# Designing a minibinder against a DUF2188 protein

A strand of mixed acidic, basic and aromatic residues poses a layered chemical problem: a partner must satisfy its backbone hydrogen bonds while accommodating both kinds of charge and bulky rings. The target here, a bacterial DUF2188 domain-containing protein, presents such a strand, followed by a proline-rich tail.

Target sequence: MRKRYFVEWNSNNQKWQLKQEKGSKAIKNFDTKAKAIIYSRNVAKNNAPSQLVIKKKNGKIEKEWTYGNDPYPPKG

Starting minibinder, 92 residues: DELSKYEFPEKVRIILDSGNIYSISLYKKGGKLVLYKSKNGKITSIKEAFELIKEIKKEFPKVLSKFKATKITSKGIIFHSIKDLKNVSLEQ

Modelled complex:
Amino acid sequence: MRKRYFVEWNSNNQKWQLKQEKGSKAIKNFDTKAKAIIYSRNVAKNNAPSQLVIKKKNGKIEKEWTYGNDPYPPKG
Amino acid sequence: DELSKYEFPEKVRIILDSGNIYSISLYKKGGKLVLYKSKNGKITSIKEAFELIKEIKKEFPKVLSKFKATKITSKGIIFHSIKDLKNVSLEQ
């Protein structure tokens, strides 16, 4: 089972946050997107198999990073 | 190899929004990297290919400095490590 992590902008506190897909609370908040990405890549890497999803401030997905084995691409 | 040294992920997908929304993916394959446009997209020119390479280098500047694009087609771009290319030339 692949864990999913999100780097998102939280307009309520004006910070970038790392959260897990099923988590209700942020794992950590960051002043900058760059710091959030660096930290969150390590979290995702250390918790492989995982995926890190990075969102823009407007909530649209910008980047996805997949760590750990993805042994078979989808058929078709 | 170089990909293991940097703990490179299995795959990276980047969504680009510069007038048209599309995505590119870079994945590991046998010590090589393969860049392609997602959803069966096509690379329409050499100029576009170099623009895509520039975009992915923003994410992995140190890793991709060790690789060279060796095949560019409308379906994708294959990168070999510079180290592997030197080994092949020594066998000639």

However reasonable they seem, all structures and binding effects here are computed rather than measured. Each mutant is compared with its parent, the best design so far, and every edit is in the binder.

## I15Y

What happens when I15Y puts an aromatic ring on the binder's first strand?

The mutant ranks lower and is dropped. In the parent, I15 rests against target I61 and E62 and pairs with the E62 backbone. Tyrosine may be too bulky, but no reliable pose emerges to confirm this.

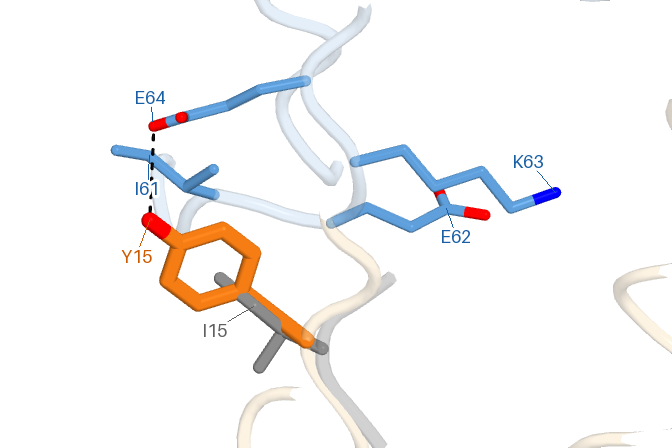
I15Y beside target I61, E62, K63 and E64, with the old side chain gray, the new one orange and target residues blue. Only one of the repeated predictions is pictured each time, with dashes for its possible hydrogen bonds; some don't hold up in repeat predictions, and the text doesn't count them.

## P9L/L33F

How does P9L/L33F, on the first and third strands, fare?

It ranks far higher and becomes the parent. Binder P9 lay against target W65 and Y67, whereas L9 only grazes T66 through G68. The pose shifts: binder F8 meets target T66 and G68, and binder L3 reaches target P74, although binder E10 loses its backbone bond to target T66. F33, like L33, makes no lasting contact. Removing proline may free the strand to settle differently, but neither edit is tested alone.

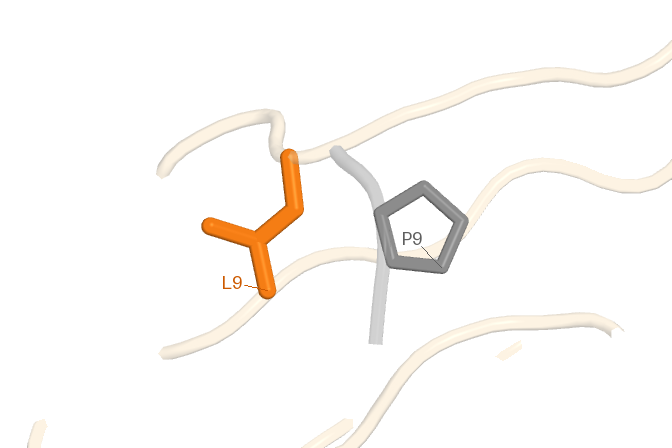
P9L, with the old binder superimposed on the new pose and no target residue near enough to draw.

## I82T

Does I82T, in a binder loop, matter?

It is predicted to be harmless, and the parent stays. Neither residue engages the target steadily. Binder F60 loses contact with target W65, at no evident cost.

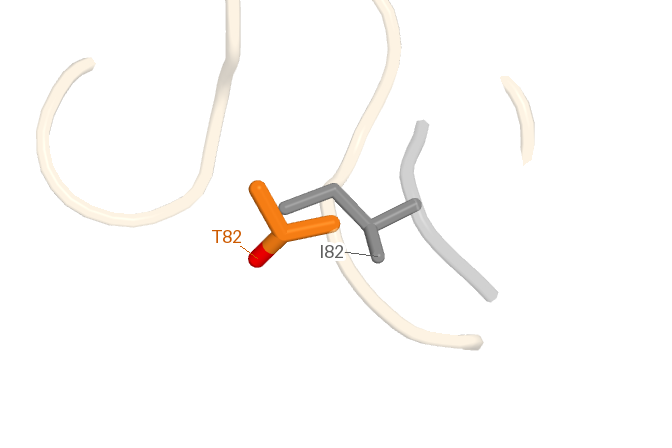
I82T, with no target residue near enough to draw.

## V34E/K37L/A69P/F79L

What comes of V34E/K37L/A69P/F79L, spread over the third to fifth strands?

The set is expected to enhance affinity and is carried forward. Unlike valine, E34 lies against target Y72 and hydrogen-bonds to it, a natural pairing of carboxylate and tyrosine. The other edited positions stay off the interface. Binder Y6 also gains target Y72, binder K11 bonds to the target's G76 backbone, and binder I15 meets target K63, while binder L3 leaves target P74. A better hold on the tail may explain the gain, though no single edit can claim it.

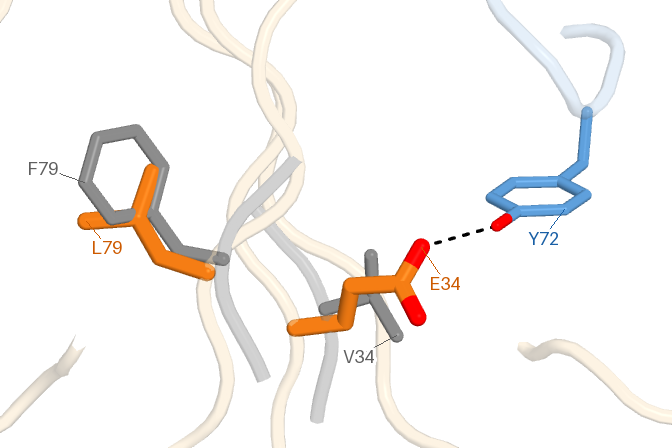
V34E and F79L with target Y72.

## E10S

What does E10S do on the first strand?

It is predicted to diminish binding and is set aside. Binder E10 forms a salt bridge with target R41 and both touches and hydrogen-bonds to target Y67. Serine keeps only the packing, presumably because it is short and uncharged.

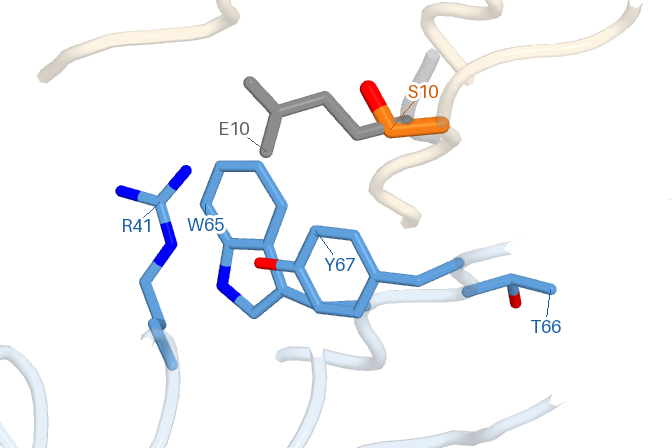
E10S with target R41, W65, T66 and Y67.

## L3M/V12K

How does the binder respond to L3M/V12K?

This mutant ranks far lower and is discarded. On the first strand, V12 nestles against target K63 and W65. Lysine still touches W65 but brings a positive charge close to K63. Binder I14 and E59 lose target K63, and binder F60 loses target W65. Repulsion is a likely cause, although the loop edit L3M also loosens contact with target Y72.

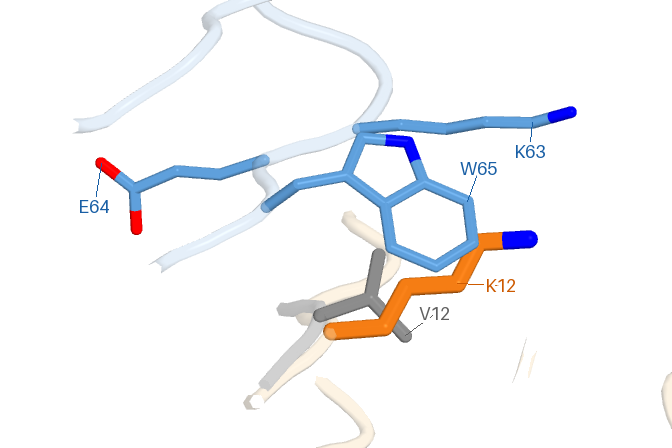
V12K with target K63, E64 and W65.

## S25T

Does the methyl group added by S25T make a difference?

The ranking hardly moves, so serine stays. Either side chain on this second-strand position sits against target P74.

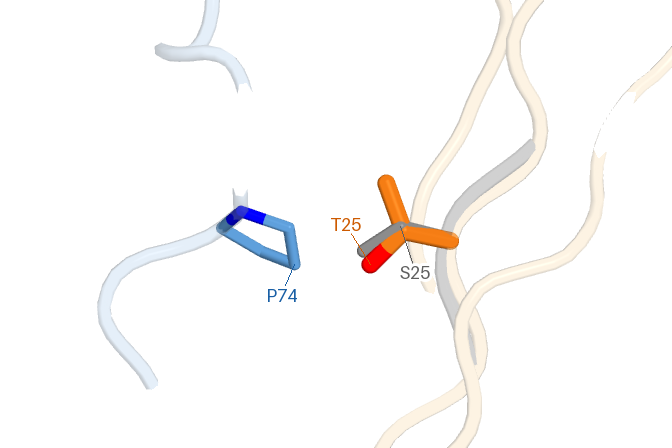
S25T with target P74.

## K11G/E91L

What follows from K11G/E91L?

The pair is expected to reduce affinity and is not kept. Glycine preserves the first strand's backbone bond to target T66 but gives up lysine's salt bridge to D70 and hydrogen bond to G76. Binder Y6, F8 and Y27 also lose contacts. In a binder loop, L91 settles on target R41 and W65, where glutamate only brushed R41, but this apparently cannot compensate.

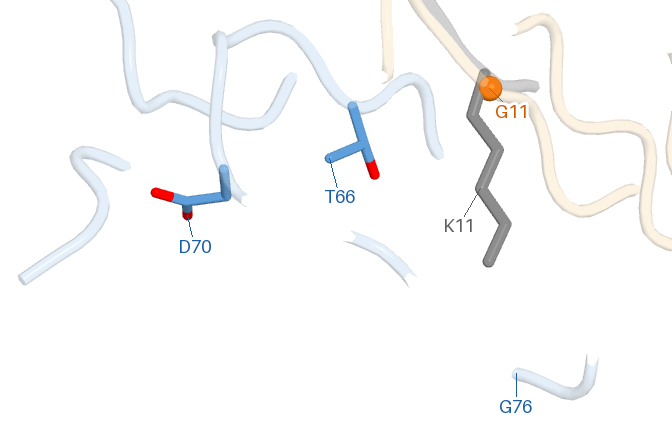
K11G with target T66, D70 and G76.

## F8L/I14M/I15G/Y36R

Where does F8L/I14M/I15G/Y36R land?

It ranks lower than the parent, which stays. Binder F8 spreads across target T66 through D70, whereas leucine merely skims G68. G15 loses isoleucine's backbone bond to target E62 and most of its packing, and R36 abandons tyrosine's place on target P73 and P74. M14 still touches target K63. Lost packing probably matters, but the blame cannot be apportioned.

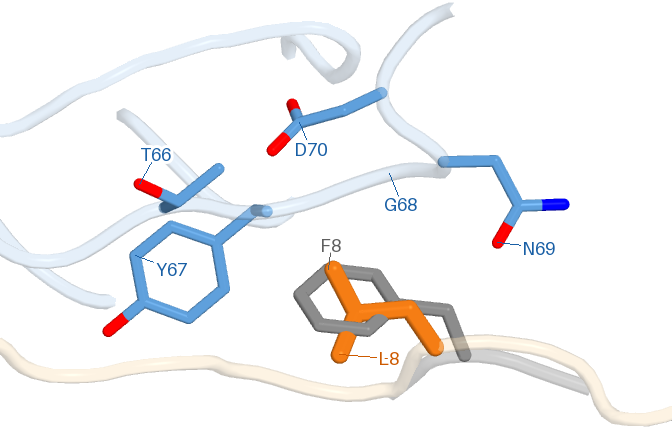
F8L with target T66, Y67, G68, N69 and D70.

## I78V

What is the effect of I78V on the fifth strand?

The edit is predicted to be harmless but is not adopted. Isoleucine only grazes target Y72, so the shorter valine has little contact to lose.

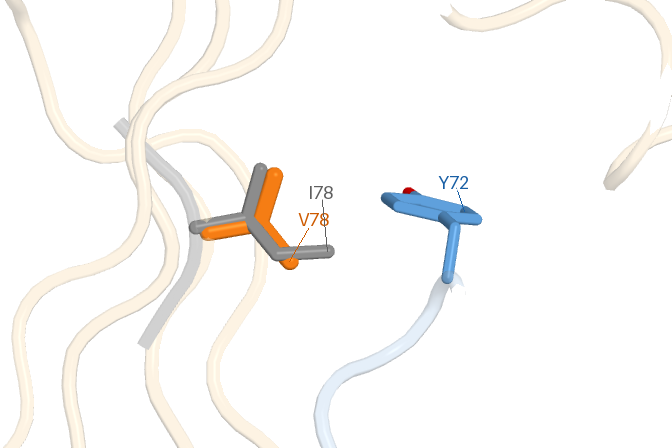
I78V with target Y72.

## F8Y/I15T/F60K/E91R

How does F8Y/I15T/F60K/E91R compare with the parent?

It is predicted to diminish binding sharply and is dropped. In the parent, binder F8 covers target T66 through D70, I15 lies along target E62 through E64, and F60 touches target W65. All become more polar, while E91R could put like charge near target R41. These are only possible causes, since the mutant has no dependable pose.

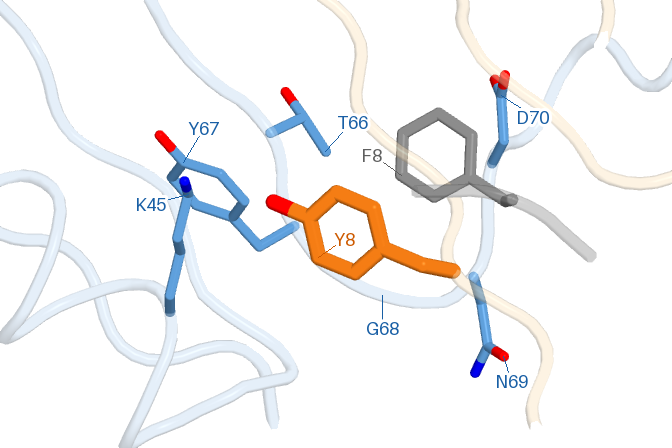
F8Y with target K45 and T66 through D70.

## Y6F/R13H/Y27Q/Y36V

What does Y6F/R13H/Y27Q/Y36V bring?

The combination is predicted to be harmful, so the parent stands. H13 retains the backbone bond to target E64 but lacks arginine's salt bridge. The binder's tyrosines had cradled the target's tail: Y6 against Y72, Y27 against Y72 and P74 with a hydrogen bond to the P71 backbone, and Y36 against P73 and P74. Of their replacements, only F6 even brushes the tail, and binder E34 loses target Y72 too. Either the lost charge pair or the lost cradle could be responsible.

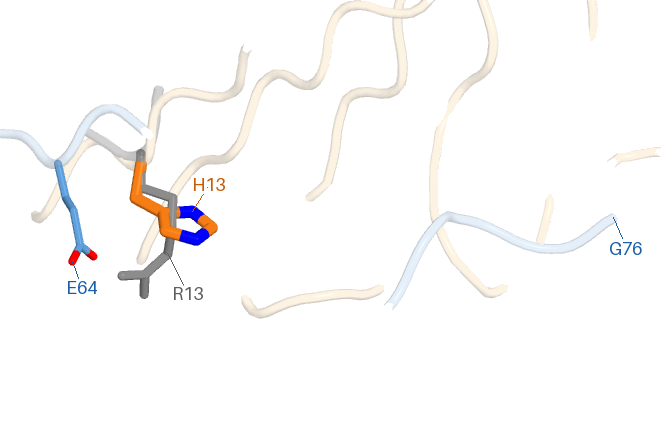
R13H with target E64 and G76.

## H80N/I82T

Does H80N/I82T, on the fifth strand and the following loop, change anything?

It ranks about level with the parent and is left behind. Neither position holds a steady target contact before or after.

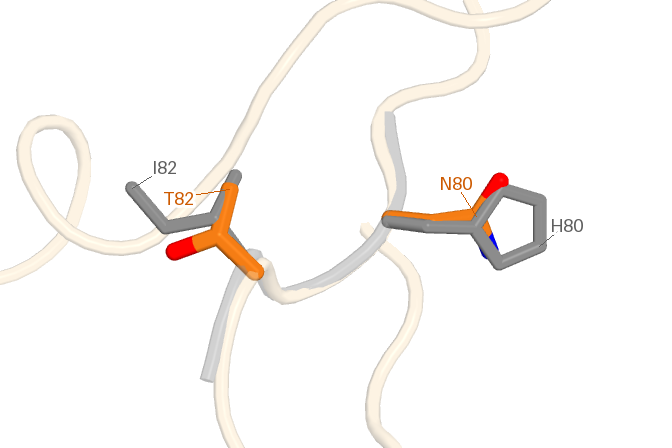
H80N and I82T, with no target residue near enough to draw.

## E34W

What happens when E34W trades a carboxylate for an indole?

Predicted binding is essentially unchanged, and glutamate stays. Tryptophan gives up the contacts with target Y72, as does binder Y6, and binder K11 loses target D70 and G76. A new backbone bond from binder L9 to target G68 may offset this. These particular tail contacts thus seem replaceable.

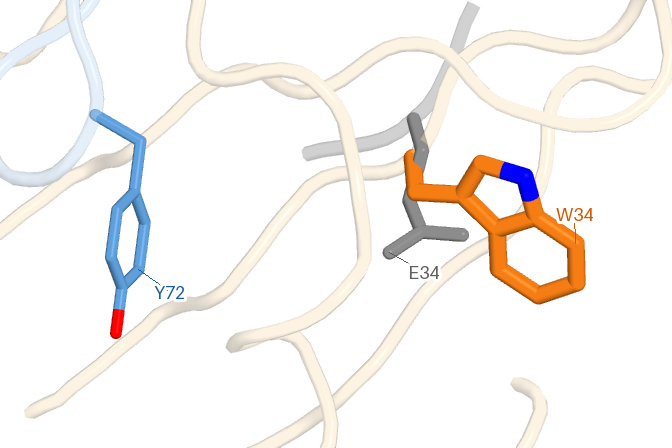
E34W with target Y72.

## K11H/Y27Q

How does K11H/Y27Q, on the first and second strands, turn out?

It is expected to reduce affinity and is discarded. H11 keeps the backbone bond to target T66 but, being shorter and mostly neutral, loses lysine's links to D70 and G76. Q27 loses tyrosine's hold on target P71, Y72 and P74, and binder F8 slips off target G68 through D70. Together the edits seem to release much of the tail.

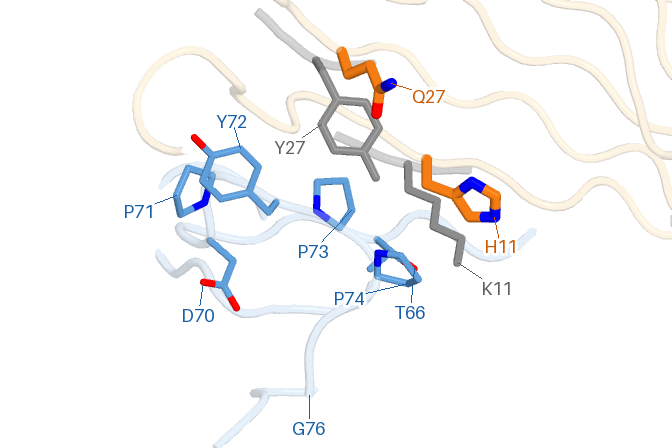
K11H and Y27Q with target T66, D70 through P74, and G76.

## F50K

What does F50K do in the binder's helix?

It is predicted to boost binding, and the mutant becomes the parent. Neither residue touches the target steadily, so contacts do not explain the result. Lysine might simply suit this part of the binder's fold better.

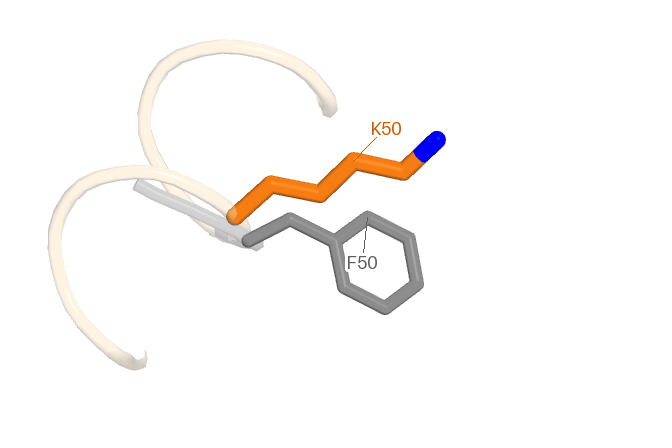
F50K, with no target residue near enough to draw.

## R13V/E59D

What results from R13V/E59D?

The mutant ranks far lower and is not kept. Valine maintains backbone pairing with target E64 but cannot form arginine's salt bridge. In the binder's helix, D59 loses glutamate's bridge to target K63 despite having the same charge, which suggests that reach matters. Contacts made by binder E10, K11 and V12 also disappear.

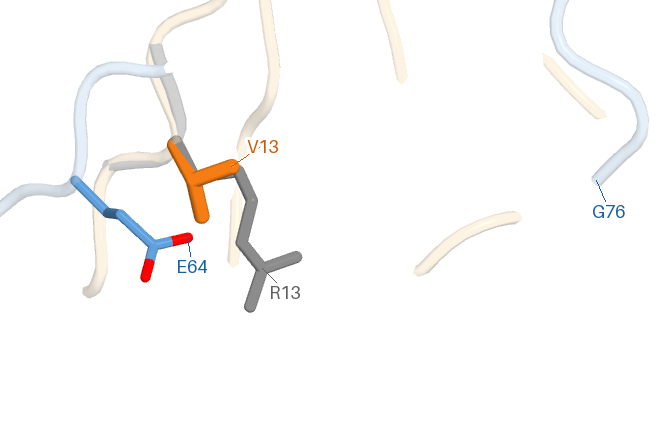
R13V with target E64 and G76.

## R13E/I14D/I15K/S25Q

How does R13E/I14D/I15K/S25Q, with its new charges on the first strand, fare?

It is predicted to be very harmful, and the parent stays. E13 places an acid beside target E64, and K15 loses isoleucine's packing along target E62 through E64, though both keep their backbone bonds. D14 gains a salt bridge with target K63, and Q25 still touches target P74. Repulsion and lost packing plausibly outweigh the new bridge.

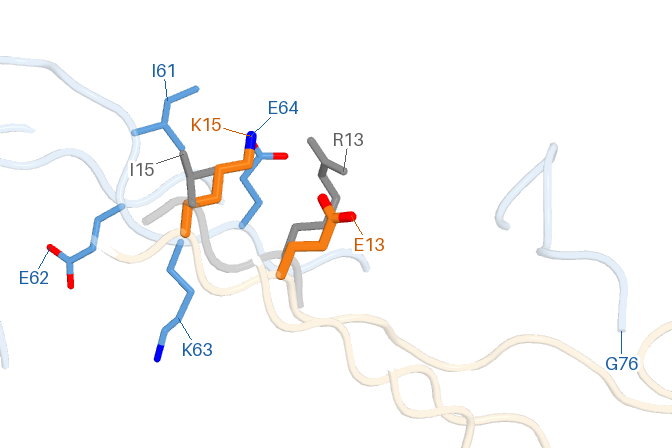
I15K and R13E with target I61 through E64 and G76.

## The final design and what the target wants

The best design carries P9L/L33F/V34E/K37L/F50K/A69P/F79L. It ranks far higher than the start, and its interface is predicted with confidence.

Final sequence: DELSKYEFLEKVRIILDSGNIYSISLYKKGGKFELYLSKNGKITSIKEAKELIKEIKKEFPKVLSKFKPTKITSKGIILHSIKDLKNVSLEQ

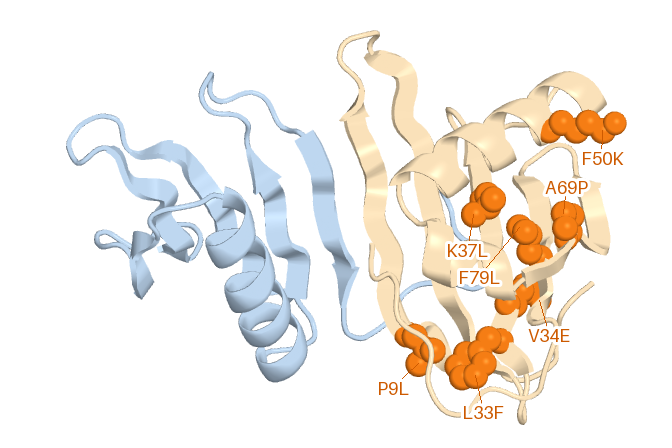
The final complex, with the target pale blue, the binder pale orange and side chains that differ from the start as orange spheres.

The predictions favor a binder strand whose positions 11, 13 and 15 pair with the backbone of target T66, E64 and E62. Around it they favor long side chains of complementary charge: binder E10 for target R41, K11 for target D70, R13 for target E64 and E59 for target K63. Only E10 is tested alone, and binder D17, which bridges to target K56, is never varied.

They also favor nonpolar packing: binder V12 and F60 on target W65, I15 along target E62 through E64, and the F8 ring where the target's strand enters its tail. Binder Y27 and Y36 supply aromatic faces for the tail's prolines, while positions 25 and 34 tolerate some change. Edits away from the interface can count too, as F50K shows.

The predictions argue against like charges facing target K63 or E64, shortening the binder's salt-bridging side chains, tyrosine at binder position 15, and stripping away the rings that cradle the tail.